Target, the DUF306 domain-containing protein from Rheinheimera: MITSIRRATLLGATFSFAACQPPGLLSGQYIEVNPAGDDKALSLNFEQGSLSGFTGCNRAMGSFNIDKGELVVSQLAGTMMACSEQAMAREQAFTQFLQNKPLLSIEDKVLVLRKDDTEYRFVAQH

Starting antibody Fv, numbered sequentially along each chain: VH: QVQLQESGPGLVKPSQTLSLTCSFSGFSLTSRSTWVGWIRQPSGKGLEWLAHINGADVIFYNPSLKSRLTISKDTSKNQVSLKITSVTAADTAVYFCAHLDPKLLTYKYWGQGTLVTVSS VL: DIQMTQSTSSLSASVGDRVTITCRASQSVNDFLNWYQQKPGKAVKLLIYYASKLQSGVPSRFSGSGSGTDYTLTISSLQQEDFATYFCQQVFDFPTTFGQGTKLEIK

Predicted structure:
Amino acid sequence: MITSIRRATLLGATFSFAACQPPGLLSGQYIEVNPAGDDKALSLNFEQGSLSGFTGCNRAMGSFNIDKGELVVSQLAGTMMACSEQAMAREQAFTQFLQNKPLLSIEDKVLVLRKDDTEYRFVAQH
Amino acid sequence: QVQLQESGPGLVKPSQTLSLTCSFSGFSLTSRSTWVGWIRQPSGKGLEWLAHINGADVIFYNPSLKSRLTISKDTSKNQVSLKITSVTAADTAVYFCAHLDPKLLTYKYWGQGTLVTVSS
Amino acid sequence: DIQMTQSTSSLSASVGDRVTITCRASQSVNDFLNWYQQKPGKAVKLLIYYASKLQSGVPSRFSGSGSGTDYTLTISSLQQEDFATYFCQQVFDFPTTFGQGTKLEIK
Repeated sequence: MITSIRRATLLGATFSFAACQPPGLLSGQYIEVNPAGDDKALSLNFEQGSLSGFTGCNRAMGSFNIDKGELVVSQLAGTMMACSEQAMAREQAFTQFLQNKPLLSIEDKVLVLRKDDTEYRFVAQH
Repeated sequence: QVQLQESGPGLVKPSQTLSLTCSFSGFSLTSRSTWVGWIRQPSGKGLEWLAHINGADVIFYNPSLKSRLTISKDTSKNQVSLKITSVTAADTAVYFCAHLDPKLLTYKYWGQGTLVTVSS
Repeated sequence: DIQMTQSTSSLSASVGDRVTITCRASQSVNDFLNWYQQKPGKAVKLLIYYASKLQSGVPSRFSGSGSGTDYTLTISSLQQEDFATYFCQQVFDFPTTFGQGTKLEIK
């Protein structure tokens, strides 16, 4: 069966499950796919509305909700360690990205977060 | 000064629910920056983290135990509670509550602990 | 889960000795490692955080070192009040986990 997956808001396309729909309740630990160079892998852990993770230099904690396929993250509390200028800049970029309600999807067991031209990809850990 | 004190039943029968209370002073559990957690220690063994909660009801549970754990707070009484369902002898331990500093991820202030024995 | 191993469960020493206690993580914890002191009947005491930073009020004879998977707590000149059990804790990955402890006993 190849049913066209369409966005609910498009004329002539009644559903799409491939691009923007989460596959169910988000839970568990996820590690960044192929971090660049010497960058330490980002991580996210989802547990019953609570979010924690490694954001590039520090550990962060807060809450999350999924609203219309977007990941909505609370203001994060976190550690206050100092790292290299590169790591701190990467952390700021990722933290700001999370605050911008990225679209969330699962593509071949990869968690994908996307906003505008920016994308982060994570694989599940058990 | 920050102080925490655990209270619990002392003895619980297998299959029952273990209920613990942490009473604290010197801070209020009302903000995202204030956290209380539970740690346990079976006799002669290491420490096992169970759960923590902040003033905004952000909660984390140890995944190995989360199906049996419930943490909650009563801000007006300066208390945090932990329930563990379906207890067995493996749940026999000293139970501690502690104040987590989220900026350092340290448990800086601990209670003295309360022994809970699960026995028929 | 990251496993934290303290290979020595009990260590005997005399007042004035230099003592080292080791902690190994099953994977890198990026210096997110704490050390605690536990004495019977007393509240657990934080000694070291972020691998090497001394908590306020802790005597300077305590120090932490290491990186990656291998960490140590050092007591440079052991005092009578230092006989206790010492635990490491990783706070890098969820869930946080502790070593099983090293009991420091009088020789």

All structures and binding outcomes here were computed, and none was measured.

## Variant 1: VH 35 and VL 50

VH Trp35Tyr with VL Tyr50Arg scored far below the starting design, which remained the reference. The original rings lay against target Met61 and Met81, respectively, and the variant had no reliable pose. Aromatic faces suit methionine, so shrinking one ring or replacing the other with a charge may have cost packing.

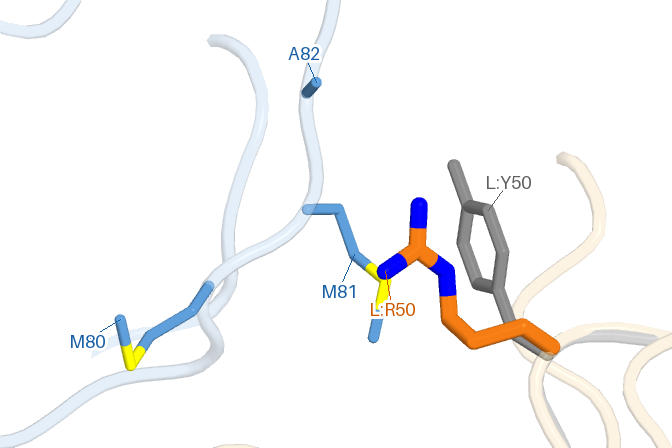
VL Tyr50Arg overlaid on the reference pose near target Met80, Met81 and Ala82, with the old side chain gray, the new orange and the target blue. In every panel, a dashed line is a polar contact in that particular model; the description keeps to bonds found in a majority of the models.

## Variant 2: VL 92

With VL Phe92Ile, predicted binding was much weaker. The phenylalanine had rested on target Phe54 while its backbone hydrogen-bonded to target Arg59. The new pose was uncertain, but a branched aliphatic side chain probably could not reproduce the fit between the rings.

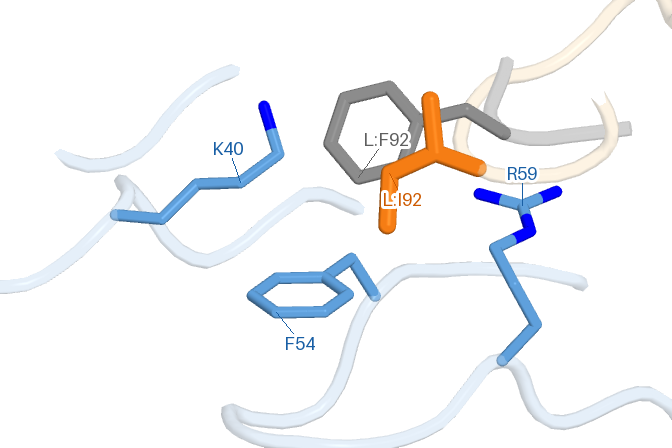
VL Phe92Ile near target Lys40, Phe54 and Arg59.

## Variant 3: VH 60

VH Phe60Asn scored far below the reference. The ring had covered target Ser50, Leu51, Ser52 and Met61, all in strands. No dependable pose emerged, and asparagine was presumably too small and polar to cover that surface.

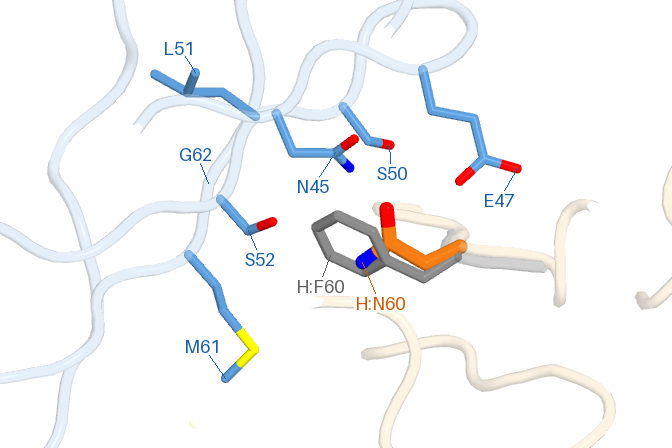
VH Phe60Asn overlaid on the reference pose near target Ser50, Leu51, Ser52 and Met61.

## Variant 4: VL 91 and 92

Pairing VL Val91Ile with VL Phe92Tyr made predicted binding much weaker. The valine had only grazed target Arg59, while the phenylalanine met target Phe54. An added methyl or hydroxyl may have crowded this spot, though the complex was too uncertain to show it.

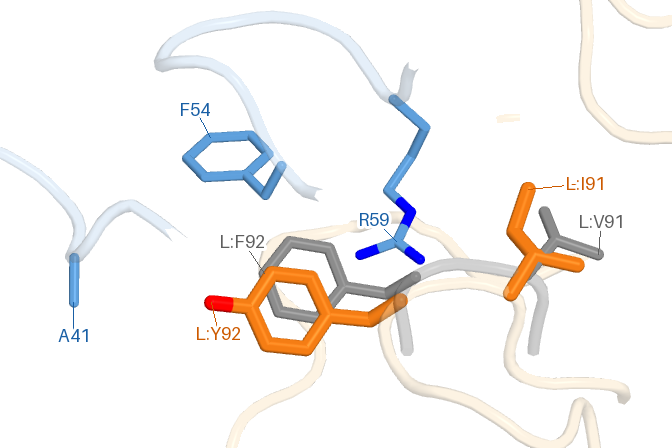
VL Val91Ile and Phe92Tyr near target Ala41, Phe54 and Arg59.

## Variant 5: VH 105

VH Leu105Glu fell far below the reference. Leucine had packed against target Arg59, Met61 and Thr79, whereas the variant could not be placed reliably. Despite the nearby arginine, the site appeared to need nonpolar packing more than a negative charge.

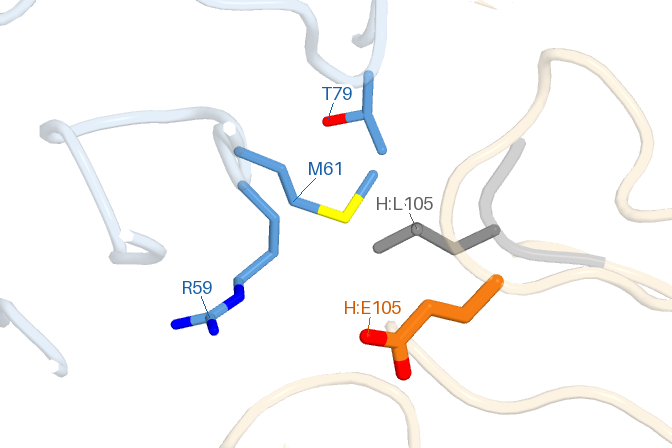
VH Leu105Glu overlaid on the reference pose near target Arg59, Met61 and Thr79.

## Variant 6: VL 32 and 92

Predicted binding was far weaker with VL Phe32Leu and VL Phe92Arg. The swaps removed one ring from target Arg59, Thr79 and Met81 and another from target Phe54, leaving no clear pose. Lost packing or repulsion from target Arg59 could have been responsible.

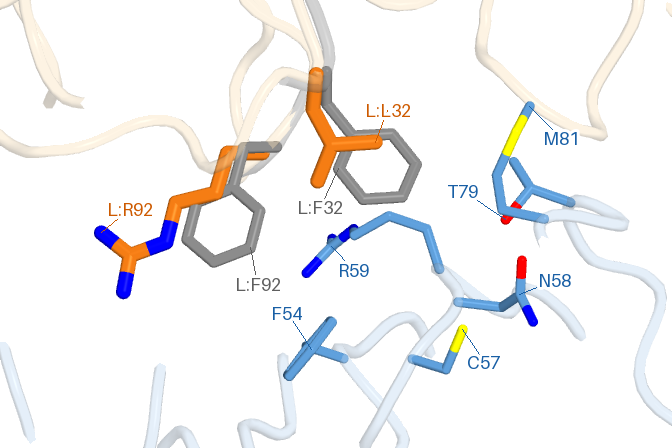
VL Phe32Leu and Phe92Arg overlaid on the reference pose near target Phe54, Arg59, Thr79 and Met81.

## Variant 7: VL 92 and 94

Together, VL Phe92Glu and VL Phe94Asn scored far below the reference. The rings had contacted target Phe54 and Asn45, respectively, with backbone hydrogen bonds to target Arg59 and Gln29. The new contacts were unresolved, but the polar replacements likely gave up packing that steadied this loop.

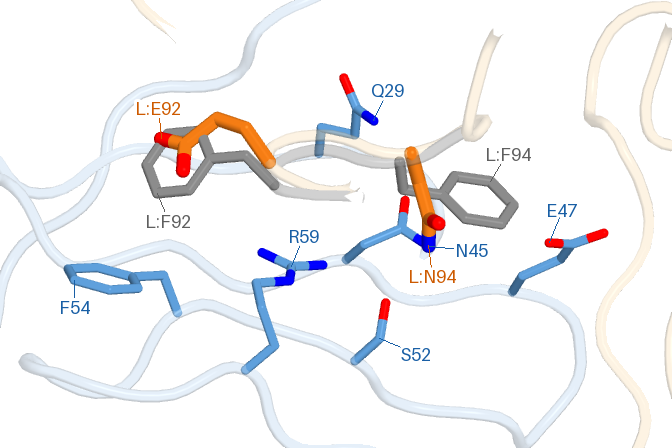
VL Phe92Glu and Phe94Asn overlaid on the reference pose near target Gln29, Asn45, Phe54 and Arg59.

## Variant 8: VH 32 and 33

VH Arg32Lys with VH Ser33Tyr scored above the reference, and both were carried forward. Arginine had only brushed target Gln75 and Ala77. Lysine lay along target Gln75, Leu76 and Ala77 and hydrogen-bonded to the Leu76 backbone. Tyrosine reached target Ala77 where serine had made no steady contact, and VH Ala56 now met target Gln75. Fuller coverage of this target loop plausibly explained the gain.

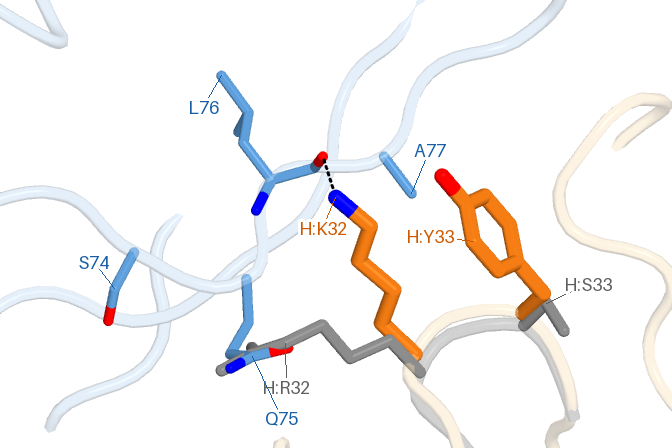
VH Arg32Lys and Ser33Tyr near target Gln75, Leu76 and Ala77.

## Variant 9: VH 32 and 58

VH Lys32Ala plus VH Val58Ala gave much weaker predicted binding than the new reference. Lysine had held the target loop around Leu76, and valine had sat against target Gly62. The pose became uncertain, perhaps because alanine was too short at one or both sites.

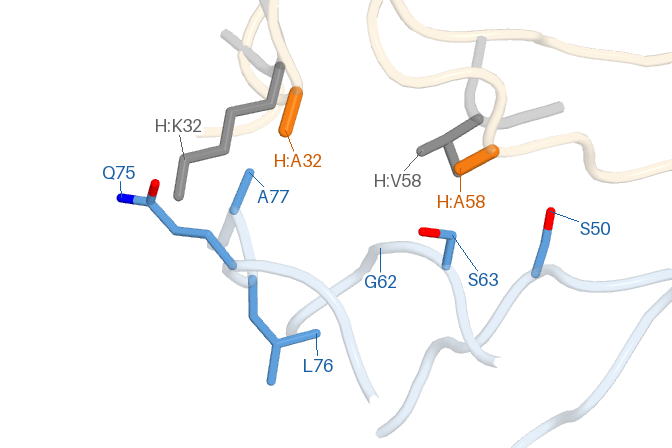
VH Lys32Ala and Val58Ala near target Gly62, Gln75, Leu76 and Ala77.

## Variant 10: VH 32

The reversal VH Lys32Arg scored below the reference. Arginine kept the hydrogen bond to the target Leu76 backbone and the contacts with target Gln75 and Ala77. However, it no longer packed against Leu76, and VH Ala56 lost target Gln75. Since VH Tyr33 was retained, this isolated a benefit of lysine, whose slimmer tip may have fitted the loop more closely.

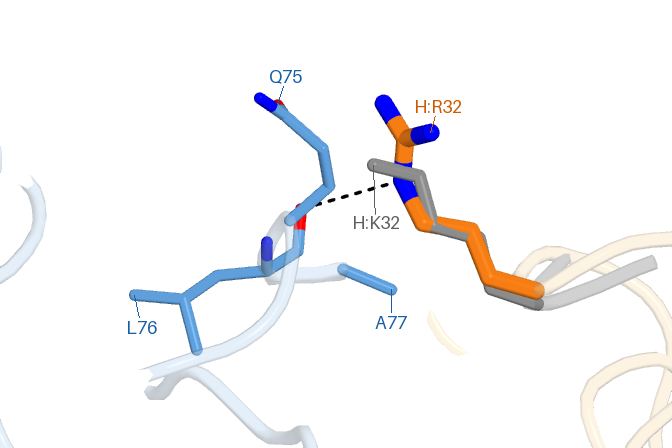
VH Lys32Arg near target Gln75, Leu76 and Ala77.

## Variant 11: VH 104 and 105

With VH Leu104Val and VH Leu105His, the design scored far below the reference. The first leucine had only skimmed target Thr79 and Met81, while the second packed against target Arg59, Met61 and Thr79. The polar histidine was therefore the likelier cause, but the swaps were not separated and no trustworthy pose resulted.

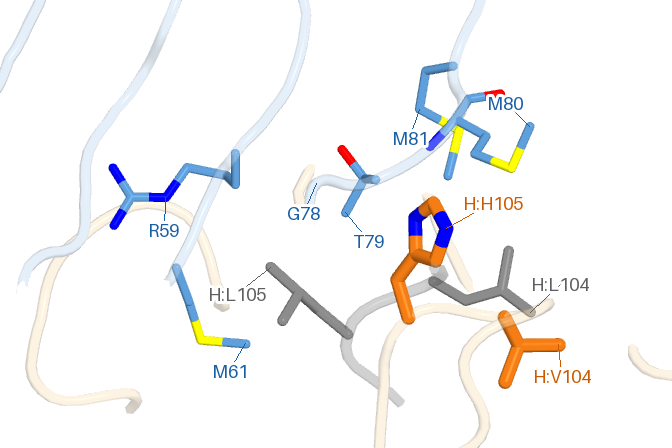
VH Leu104Val and Leu105His overlaid on the reference pose near target Arg59, Met61, Thr79 and Met81.

## Variant 12: VH 60 and VL 92

Combining VH Phe60Ser and VL Phe92Tyr left predicted binding much weaker. Serine removed the ring covering target Ser50 to Ser52 and Met61, and tyrosine altered the one against target Phe54. The variant had no settled pose, and either swap could have accounted for the drop.

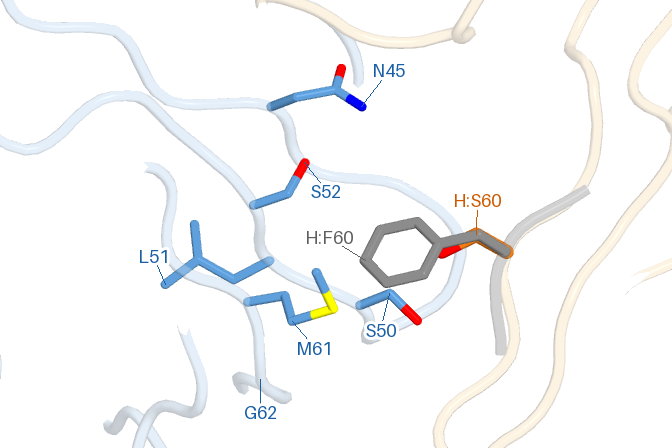
VH Phe60Ser near target Ser50, Leu51, Ser52 and Met61.

## Variant 13: VL 96

Predicted binding was stronger with VL Thr96Glu, which joined the reference. Neither threonine nor glutamate touched the target steadily, so direct contacts did not explain the result. The backbone of VL Val91 gained a hydrogen bond to target Arg59, suggesting an indirect effect through loop shape or charge.

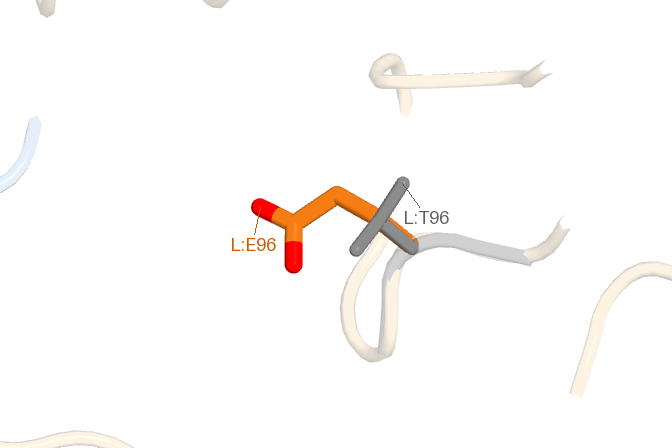
VL Thr96Glu, with no target residue close enough to draw.

## Variant 14: VH 102 and 105

VH Pro102Met and VH Leu105Met together scored above the reference and were kept. Proline had lightly touched target Met61, Gly78 and Thr79, whereas VH Met102 packed against target Ala60, Met61, Ala77 and Gly78. VH Met105 retained target Met61 and Thr79 but left target Arg59, which now formed a salt bridge with VL Glu96. The flexible nonpolar chains may have filled the space between strand and loop while freeing the arginine, though neither swap was tested alone.

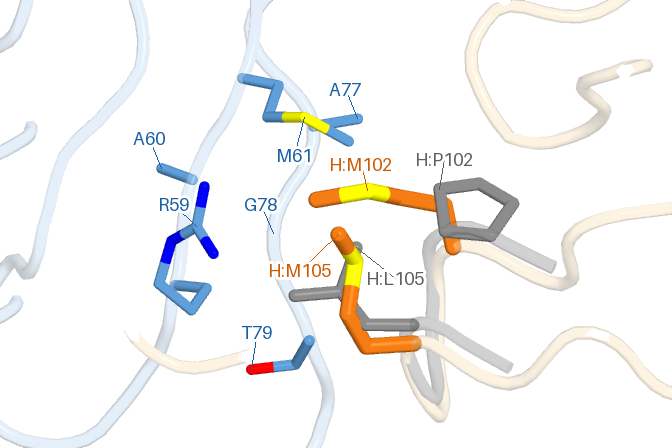
VH Pro102Met and Leu105Met near target Arg59, Ala60, Met61, Ala77, Gly78 and Thr79.

## Variant 15: VH 60

Repeated on the updated reference, VH Phe60Asn scored far below it. Asparagine only grazed target Ser50 and Met61, where phenylalanine had covered both along with Leu51 and Ser52. VL Phe94 shifted from target Asn45 to Ser52 and Met61, VH Lys66 gained packing against target Glu47, and VL Glu96 lost its salt bridge. The new contacts apparently could not replace the ring.

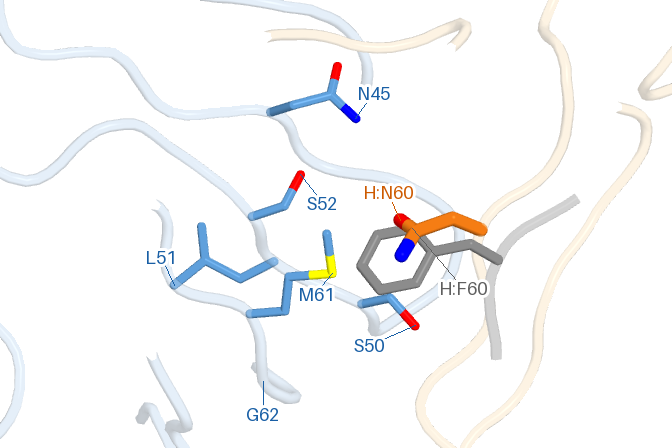
VH Phe60Asn near target Asn45, Ser50, Leu51, Ser52 and Met61.

## The resulting design

Variant 14 was the best overall, with far stronger predicted binding than the start. It carried VH Arg32Lys, Ser33Tyr, Pro102Met and Leu105Met, plus VL Thr96Glu.

Its sequence: VH: QVQLQESGPGLVKPSQTLSLTCSFSGFSLTSKYTWVGWIRQPSGKGLEWLAHINGADVIFYNPSLKSRLTISKDTSKNQVSLKITSVTAADTAVYFCAHLDMKLMTYKYWGQGTLVTVSS VL: DIQMTQSTSSLSASVGDRVTITCRASQSVNDFLNWYQQKPGKAVKLLIYYASKLQSGVPSRFSGSGSGTDYTLTISSLQQEDFATYFCQQVFDFPETFGQGTKLEIK

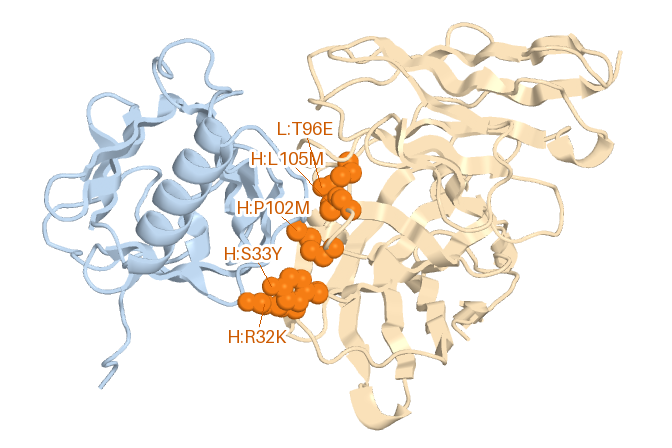
The final complex, with the target pale blue, the binder pale orange and side chains differing from the start as orange spheres.

## What the predictions favored

On the target's strands, the predictions favored phenylalanine at VH 60, over Ser50 to Ser52 and Met61, and at VL 92, against Phe54. The best design also kept aromatics at VH 35 and VL 32, 50 and 94, although these were changed only in pairs.

Along the target loop from Gln75 to Met81, they favored lysine at VH 32 beside tyrosine at VH 33, and flexible nonpolar chains at VH 102 and 105 that also reached target Met61. Target Arg59 was best served by backbone hydrogen bonds from VL 91 and 92 and a glutamate at VL 96.

The swaps to avoid were those that put small polar residues at VH 60, replaced VL Phe92, or brought charge or polarity to VH 105.